# Shaping a minibinder for a Streptomyces acyl carrier protein

Our target is an acyl carrier protein from an unclassified Streptomyces, possibly one domain of a larger chain: MTVQEDQQVHPAQPAQTAVPVPPVQSVADVRVVEQQLCELFAEVLGLPDIDPQDSFFDLGGHSLLASRLVRSVSTRYGVKVPLRRFYEAPTAAAVAQHLHTA

Our starting design is a 65-residue minibinder: NSKSKELMERLKQLIEEYKELKEWLKDLEEEGKENTEEYKRLKRIIKEWLKAIEKEYRALIRALQ

Folding the sequences together gives this model.
């Protein structure tokens, strides 16, 4: 009588191989929005490119320029970005996260 | 007139933002933070907004002439 390997009934792997990954549109929307915001930051600041974690104010932004940015974001995405929230976290990544959770 | 519509929208945005800044200032007052650098900076920012609102209003009046 042959002793069988006892592994066959324990798929310990995460269900990731079950193919329905998280909605790709939801994840892609956040990363797409983040890249779009990087482009908008760069345009408003007159820079060729910026990192999603770069501070708007460290890159040379000032208070009234922040007004122009926030208005552009609100118009493009239809979601209000309060100025206080922007001043507390003035990065493309933070704005993208706000738009995702609003 | 597209120039005057653009100026009106910028003015409207500045006024709404001014209201937000005043609410932020009020929140800091209620938290007892009037002697902080955050509060002093916010007051300077509010003065900048008032100047910008005045400038945009004057530009709008000129565009409507």
């Amino acid at each position: 009588m042959t002793v069988q390997e006892d592994q066959q009934v324990h798929p310990a792997q995460p269900a990731q191989t079950a193919v329905p990954v998280p909605p790709v549109q939801s994840v892609a929307d956040v990363r797409v929005v983040e890249q779009q915001l990087c482009e908008l930051f760069a345009e408003v600041l007159g820079l060729p490119d910026i990192d999603p974690q770069d501070s708007f104010f460290d890159l040379g932004g000032h208070s009234l320029l922040a007004s122009r940015l926030v208005r552009s974001v609100s118009t493009r995405y239809g979601v209000k970005v309060p100025l206080r929230r922007f001043y507390e976290a003035p990065t493309a990544a933070a704005v993208a996260q706000h738009l995702h959770t609003a | 007139n597209s120039k005057s519509k653009e100026l009106m929208e910028r003015l409207k945005q500045l006024i709404e933002e001014y209201k937000e800044l005043k609410e932020w200032l009020k929140d800091l007052e209620e938290e007892g933070k009037e002697n902080t650098e955050e509060y002093k900076r916010l007051k300077r920012i509010i003065k900048e907004w008032l100047k910008a609102i005045e400038k945009e209003y004057r530009a709008l009046i000129r565009a409507l002439q």

The site on the target comprises Ser63, Leu64, Ser67, Arg71, Leu83, Arg84, Tyr87 and Glu88 in helices, and Lys80 and Pro82 in loops. The binder meets it with two helices. Every substitution is in the binder, and each mutant is made from, and compared with, the best design so far. All structures and changes in binding are computed, and none has been checked by experiment.

## 1. Gln13 to Tyr and Glu38 to Trp

We begin with Gln13, in the binder's first helix, which hydrogen-bonds to the target's Arg71 and rests against it. Glu38, in the second helix, sits near the like-charged Glu88 of the target.

With aromatic rings at both positions, predicted binding is much weaker. The model cannot place this mutant reliably. Either ring may be too bulky, but we cannot tell which.

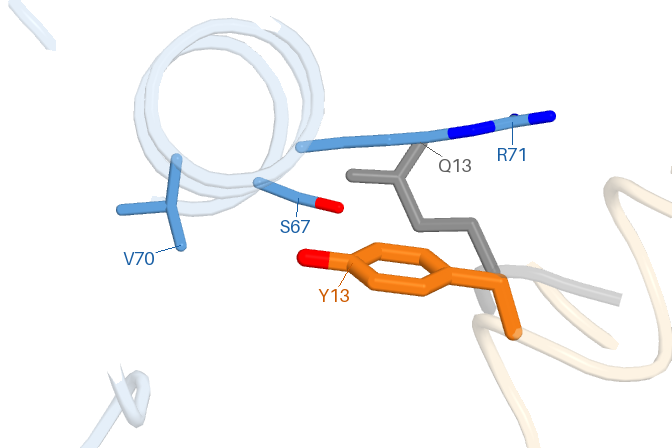
Gln13 to Tyr near the target's Ser67, Val70 and Arg71, with the old side chain gray, the new one orange and target residues blue. Each close-up shows one of several predicted models, with close polar atoms joined by dashes; the discussion ignores those that don't recur across predictions.

## 2. Leu21 to Arg and Asp27 to Asn

Both positions are in the first helix. Leu21 lies against the target's Leu83, and Asp27 forms a salt bridge with the target's Arg84.

The pair is computed to be strongly unfavorable, and no dependable complex emerges. Placing a charge beside a leucine could be costly, and so could neutralizing an arginine's partner.

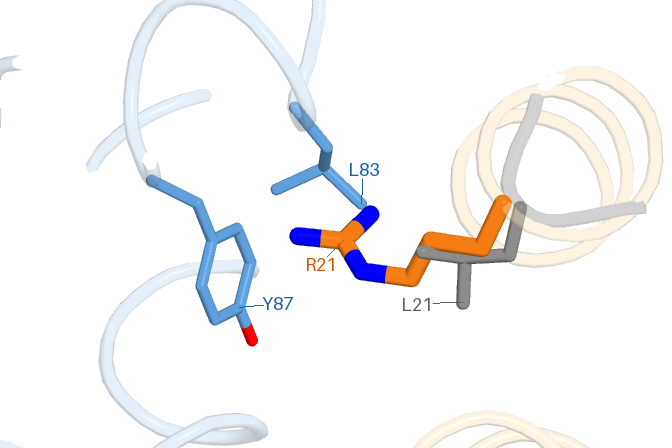
Leu21 to Arg, overlaid on the earlier design's pose, with the target's Leu83 and Tyr87.

## 3. Trp24 to Tyr

Next is Trp24, whose broad ring system extends from the first helix to cover the target's Arg84 and Tyr87.

Predicted binding is far weaker, and the binder's position becomes uncertain. Tyrosine is still aromatic, but its single ring probably cannot span both target side chains as well.

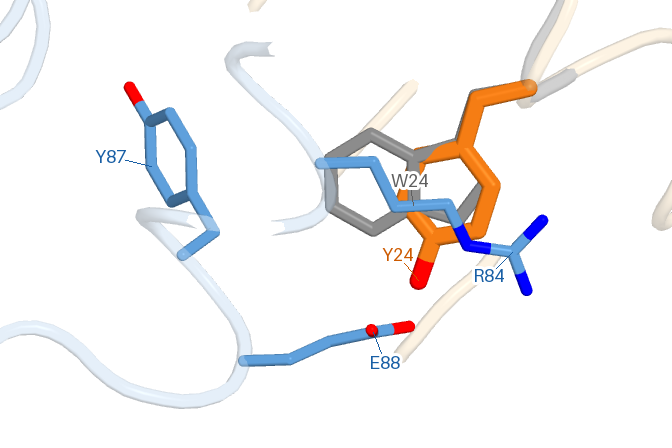
Trp24 to Tyr, superimposed on the earlier design's pose, with the target's Arg84, Tyr87 and Glu88.

## 4. Glu17 to Pro and Glu48 to Ala

Glu17, in the first helix, hydrogen-bonds to the target's Ser67 and touches both that serine and Leu83. Glu48, in the second, hydrogen-bonds to the target's Ser63.

This combination is computed to be unfavorable, with no trustworthy binding geometry. Neither new side chain can form those hydrogen bonds, and proline may also distort the helix.

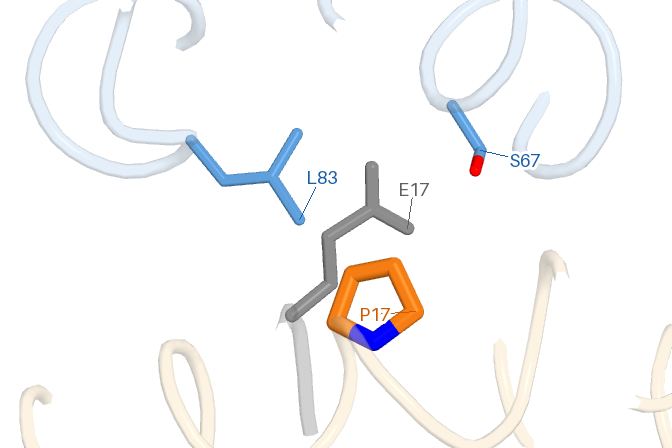
Glu17 to Pro beside the target's Ser67 and Leu83.

## 5. Leu21 to Phe and Arg41 to Met

We return to Leu21 and its contact with the target's Leu83. Arg41, in the second helix, has no consistent partner on the target.

Predicted binding is much stronger, and we carry both substitutions forward. Phe21 keeps the Leu83 contact and also reaches the target's Tyr87, as does Met41. Elsewhere, the binder's Glu20 now touches Leu83, while its Ala52 leaves the target's Leu64. Fuller nonpolar burial of Tyr87 is the likely explanation, though we cannot divide the credit between the substitutions.

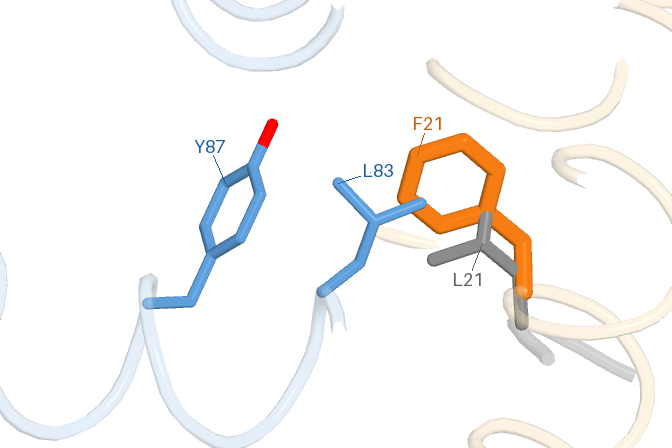
Leu21 to Phe with the target's Leu83 and Tyr87.

## 6. Gln13 to Asn

Gln13 leans on the target's Arg71 and hydrogen-bonds to it. Asparagine offers the same amide on a chain one carbon shorter.

The substitution is computed to be favorable, so it joins the best design so far. Asn13 still touches Arg71, but the hydrogen bond is gone, as is the one from the binder's Glu17 to the target's Ser67. These contacts do not explain the gain.

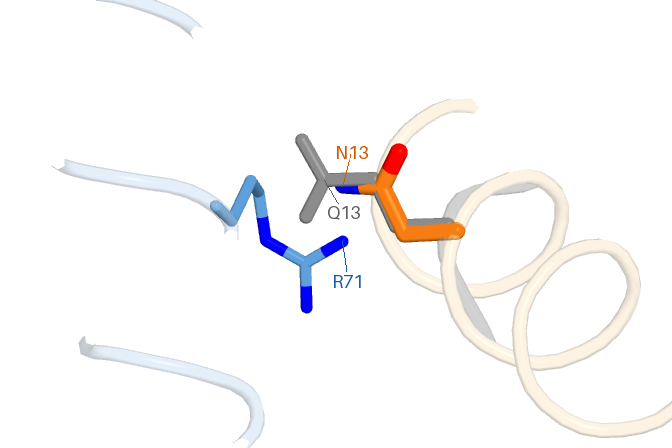
Gln13 to Asn next to the target's Arg71.

## 7. Glu20 to Arg and Asp27 to Asn

Glu20, in the first helix, forms a salt bridge with the target's Lys80, hydrogen-bonds to the backbone of Leu83 and nestles against that leucine. Asp27 pairs with the target's Arg84.

Here predicted binding is far weaker, and the model finds no convincing arrangement. Both acids are gone and Arg20 may repel Lys80, so a poorer charge match seems likely.

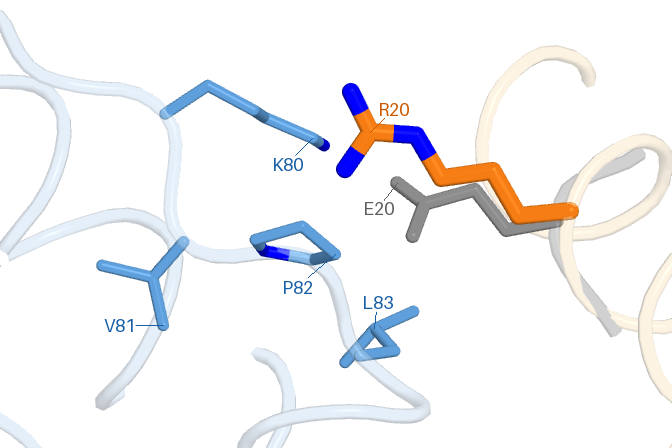
Glu20 to Arg, laid over the earlier design's pose, with the target's Lys80, Val81, Pro82 and Leu83.

## 8. Glu20 to Asn

Now Glu20, the partner of the target's Lys80 and Leu83, changes alone, to a shorter, neutral, polar residue.

This is computed to be highly unfavorable, and the docking is unreliable. Asparagine cannot form the salt bridge and may fall short of the Leu83 backbone. Polarity alone appears insufficient here.

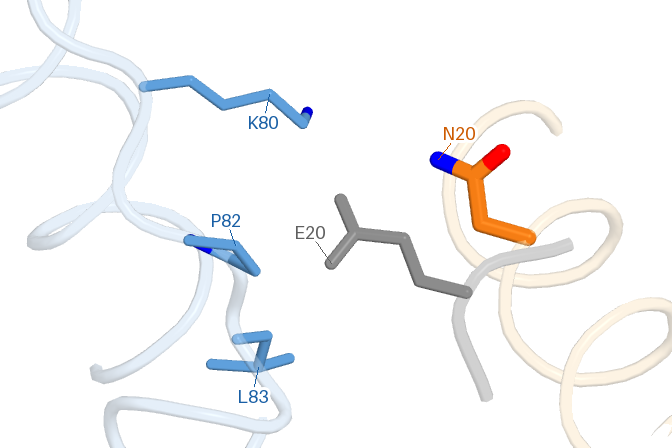
Glu20 to Asn with the target's Lys80, Pro82 and Leu83.

## 9. Asp27 to Glu

Asp27 makes the salt bridge to the target's Arg84. Glutamate has the same charge and one more carbon.

Predicted binding is weaker. Glu27 still pairs with Arg84, so the contacts offer no explanation. Perhaps the longer, more flexible chain costs more to hold in place.

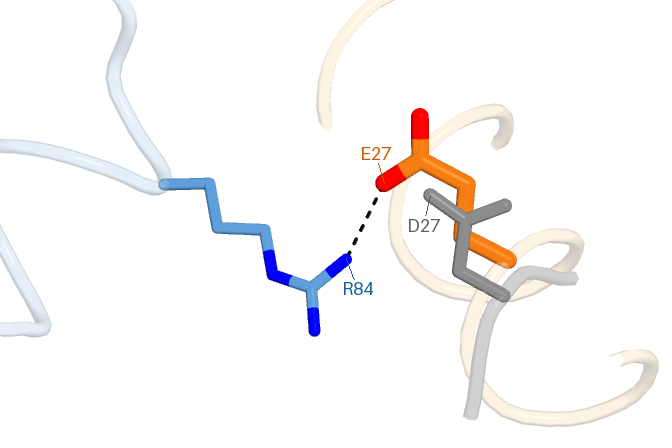
Asp27 to Glu facing the target's Arg84.

## 10. Glu20 to Met

Consider again Glu20, with its bonds to the target's Lys80 and Leu83 backbone. Methionine is similar in length but nonpolar.

The mutant's predicted binding is much weaker. Met20 touches the target's Leu83 and Arg84 but makes neither polar bond. Elsewhere, the binder's Glu17 regains its hydrogen bond to Ser67, and its Glu31 loses a salt bridge to Arg84. As with asparagine, the missing carboxylate is the probable cause.

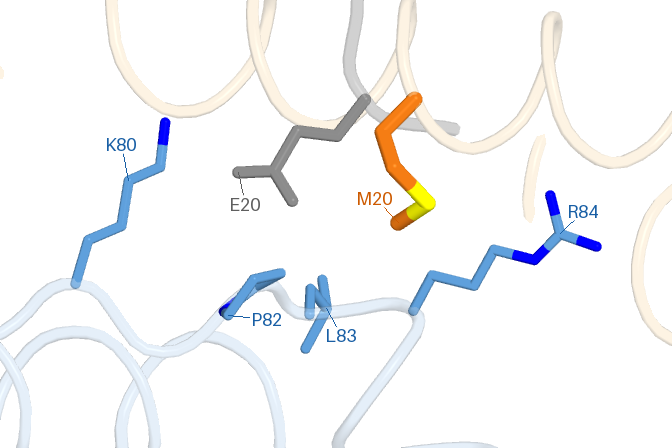
Glu20 to Met among the target's Lys80, Pro82, Leu83 and Arg84.

## 11. Ile45 to Tyr

In the best design so far, Ile45 in the second helix sits against the target's Ser63 and Tyr87.

Tyrosine is computed to be strongly unfavorable. It touches the same residues, and the binder's Glu17 and Glu31 change just as in the previous mutant. The contacts leave the size of the loss unexplained, although a large ring may fit poorly where a compact, branched chain sat.

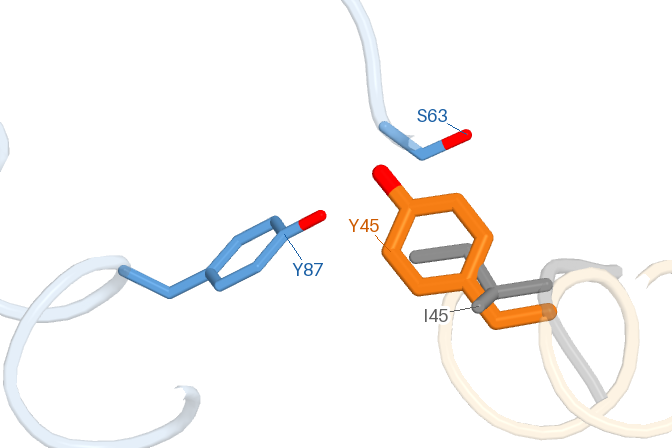
Ile45 to Tyr with the target's Ser63 and Tyr87.

## 12. Arg10 to Glu

Arg10, early in the first helix, makes no lasting contact with the target. This substitution reverses its charge.

Predicted binding is stronger, and we keep Glu10. It forms a salt bridge with the target's Arg71, so attraction probably replaces a nearby like charge. The binder's Glu17 again recovers its bond to Ser67, and its Glu31 again releases Arg84. Those shifts also occur in the previous two mutants, which makes the new salt bridge the likelier reason.

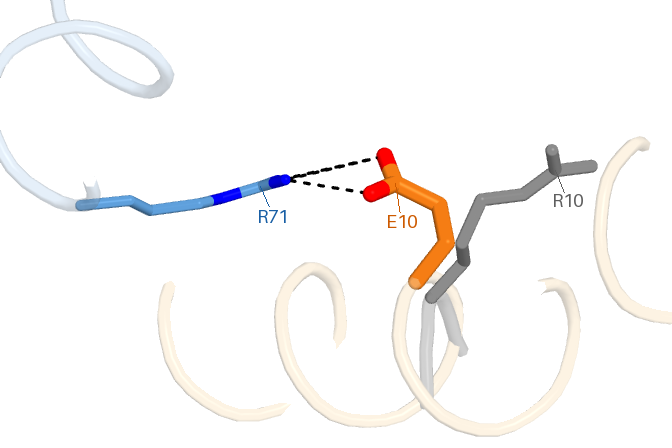
Arg10 to Glu beside the target's Arg71.

## 13. Glu10 to Asp and Glu38 to Asp

Now we shorten two acids: Glu10, paired with the target's Arg71, and Glu38, close to the target's Glu88.

Together they are computed to be unfavorable. Neither aspartate keeps a regular contact with the target. Asp10 is probably too short to reach Arg71, and moving the charge away from Glu88 does not appear to compensate, though neither substitution is tested alone.

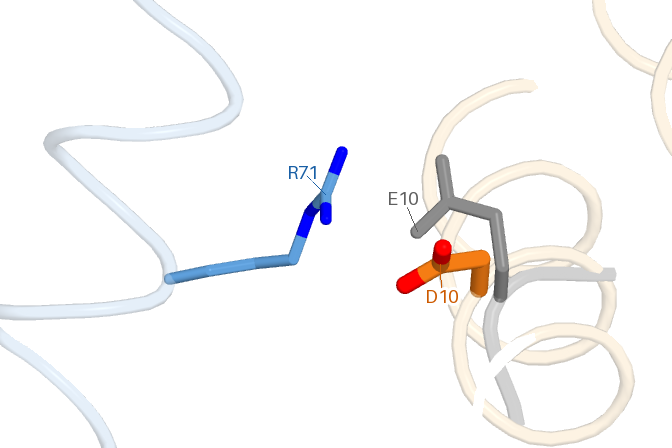
Glu10 to Asp near the target's Arg71.

## 14. Arg62 to Ala

Arg62 lies near the end of the binder's second helix and has no stable contact with the target.

Predicted binding is essentially unchanged, and the best design so far keeps its arginine. Ala62 has no target partner either, as we would expect for a position outside the interface.

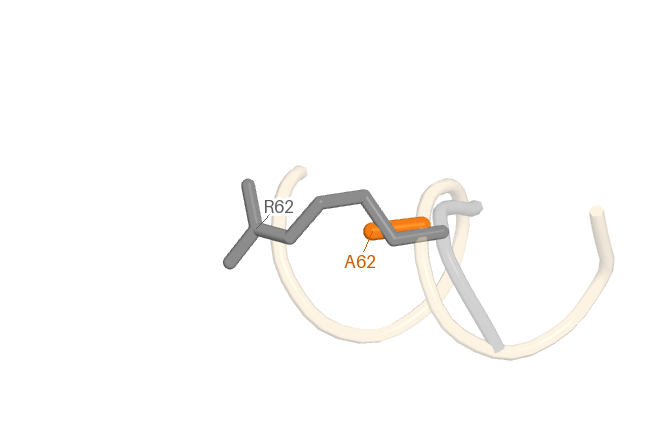
Arg62 to Ala, with no target residue near enough to be drawn.

## 15. Glu20 to Arg and Phe21 to Ile

These are neighbors in the first helix. Glu20 engages the target's Lys80 and Leu83, while Phe21 lies across Leu83 and Tyr87.

Predicted binding is far weaker, and no credible pose is found. Losing Glu20 could be enough to explain this, so we learn little about isoleucine at position 21.

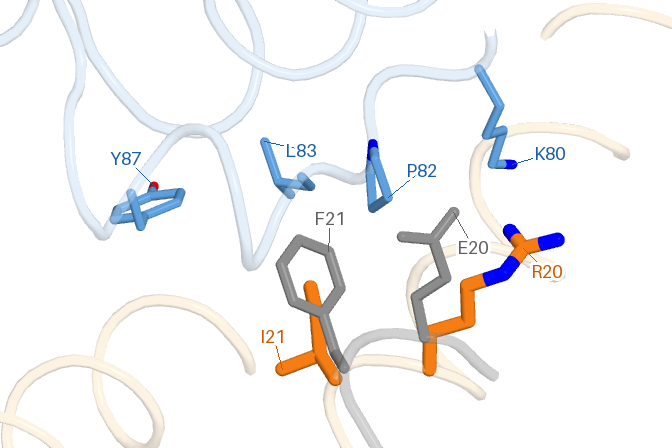
Glu20 to Arg and Phe21 to Ile with the target's Lys80, Pro82, Leu83 and Tyr87.

## 16. Glu20 to Leu and Glu48 to Lys

Glu20 bonds to the target's Lys80 and Leu83 backbone, and Glu48 to the target's Ser63.

The double substitution is computed to be very unfavorable, leaving the binder's placement in doubt. Leucine cannot make either of Glu20's polar bonds, which fits the other results at that position. Any additional cost from Lys48 is unknown.

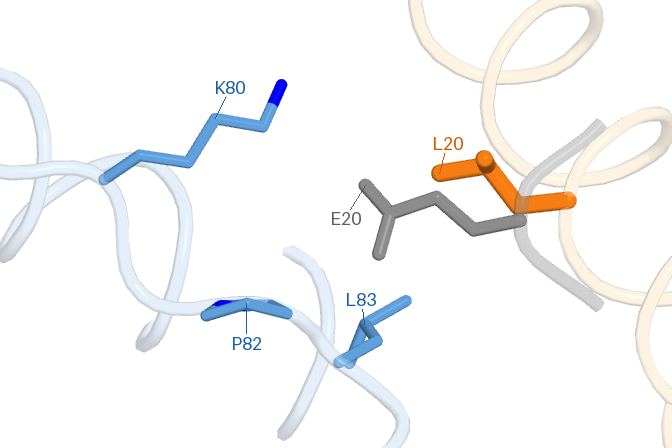
Glu20 to Leu with the target's Lys80, Pro82 and Leu83.

## What this target wants from a binder

The best design overall is mutant 12, which carries Arg10 to Glu, Gln13 to Asn, Leu21 to Phe and Arg41 to Met: NSKSKELMEELKNLIEEYKEFKEWLKDLEEEGKENTEEYKMLKRIIKEWLKAIEKEYRALIRALQ

Its predicted binding is much stronger than that of the starting design, and its interface is modelled with confidence.

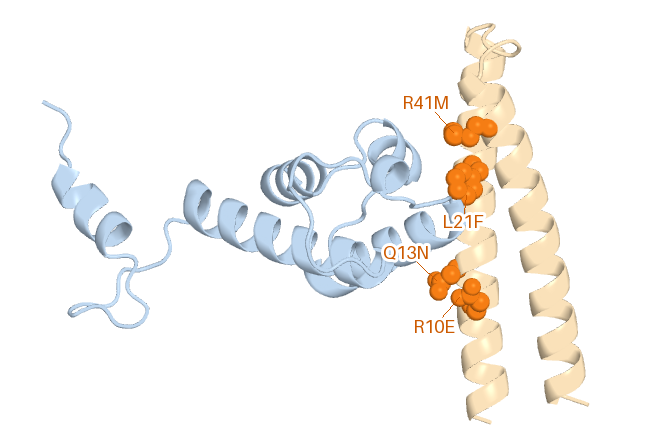
The final complex, with the target pale blue, the binder pale orange and the side chains that differ from the start as orange spheres.

The predictions favor a nonpolar center around the target's Leu83 and Tyr87, built from the binder's Phe21, Trp24, Met41 and Ile45. Position 24 seems to need tryptophan's broad rings and position 45 a compact chain, as tyrosine suits neither. The binder's Trp49 covers the target's Ser63, Leu64 and Ser67, though it is never varied.

Around that center, the predictions favor acids of suitable length facing the target's positive charges: Glu10 for Arg71, Glu20 for Lys80 and the Leu83 backbone, and Asp27 for Arg84. Asparagine is preferred to glutamine at position 13. The binder's Glu17 bonds to Ser67 and Arg71, and its Glu48 to Ser63, but both are changed only alongside other substitutions, so their individual worth is uncertain.

Above all, the predictions argue against replacing Glu20 with a neutral or positive residue. They also discourage lengthening Asp27 and, less certainly, shortening Glu10 or putting proline into the first helix.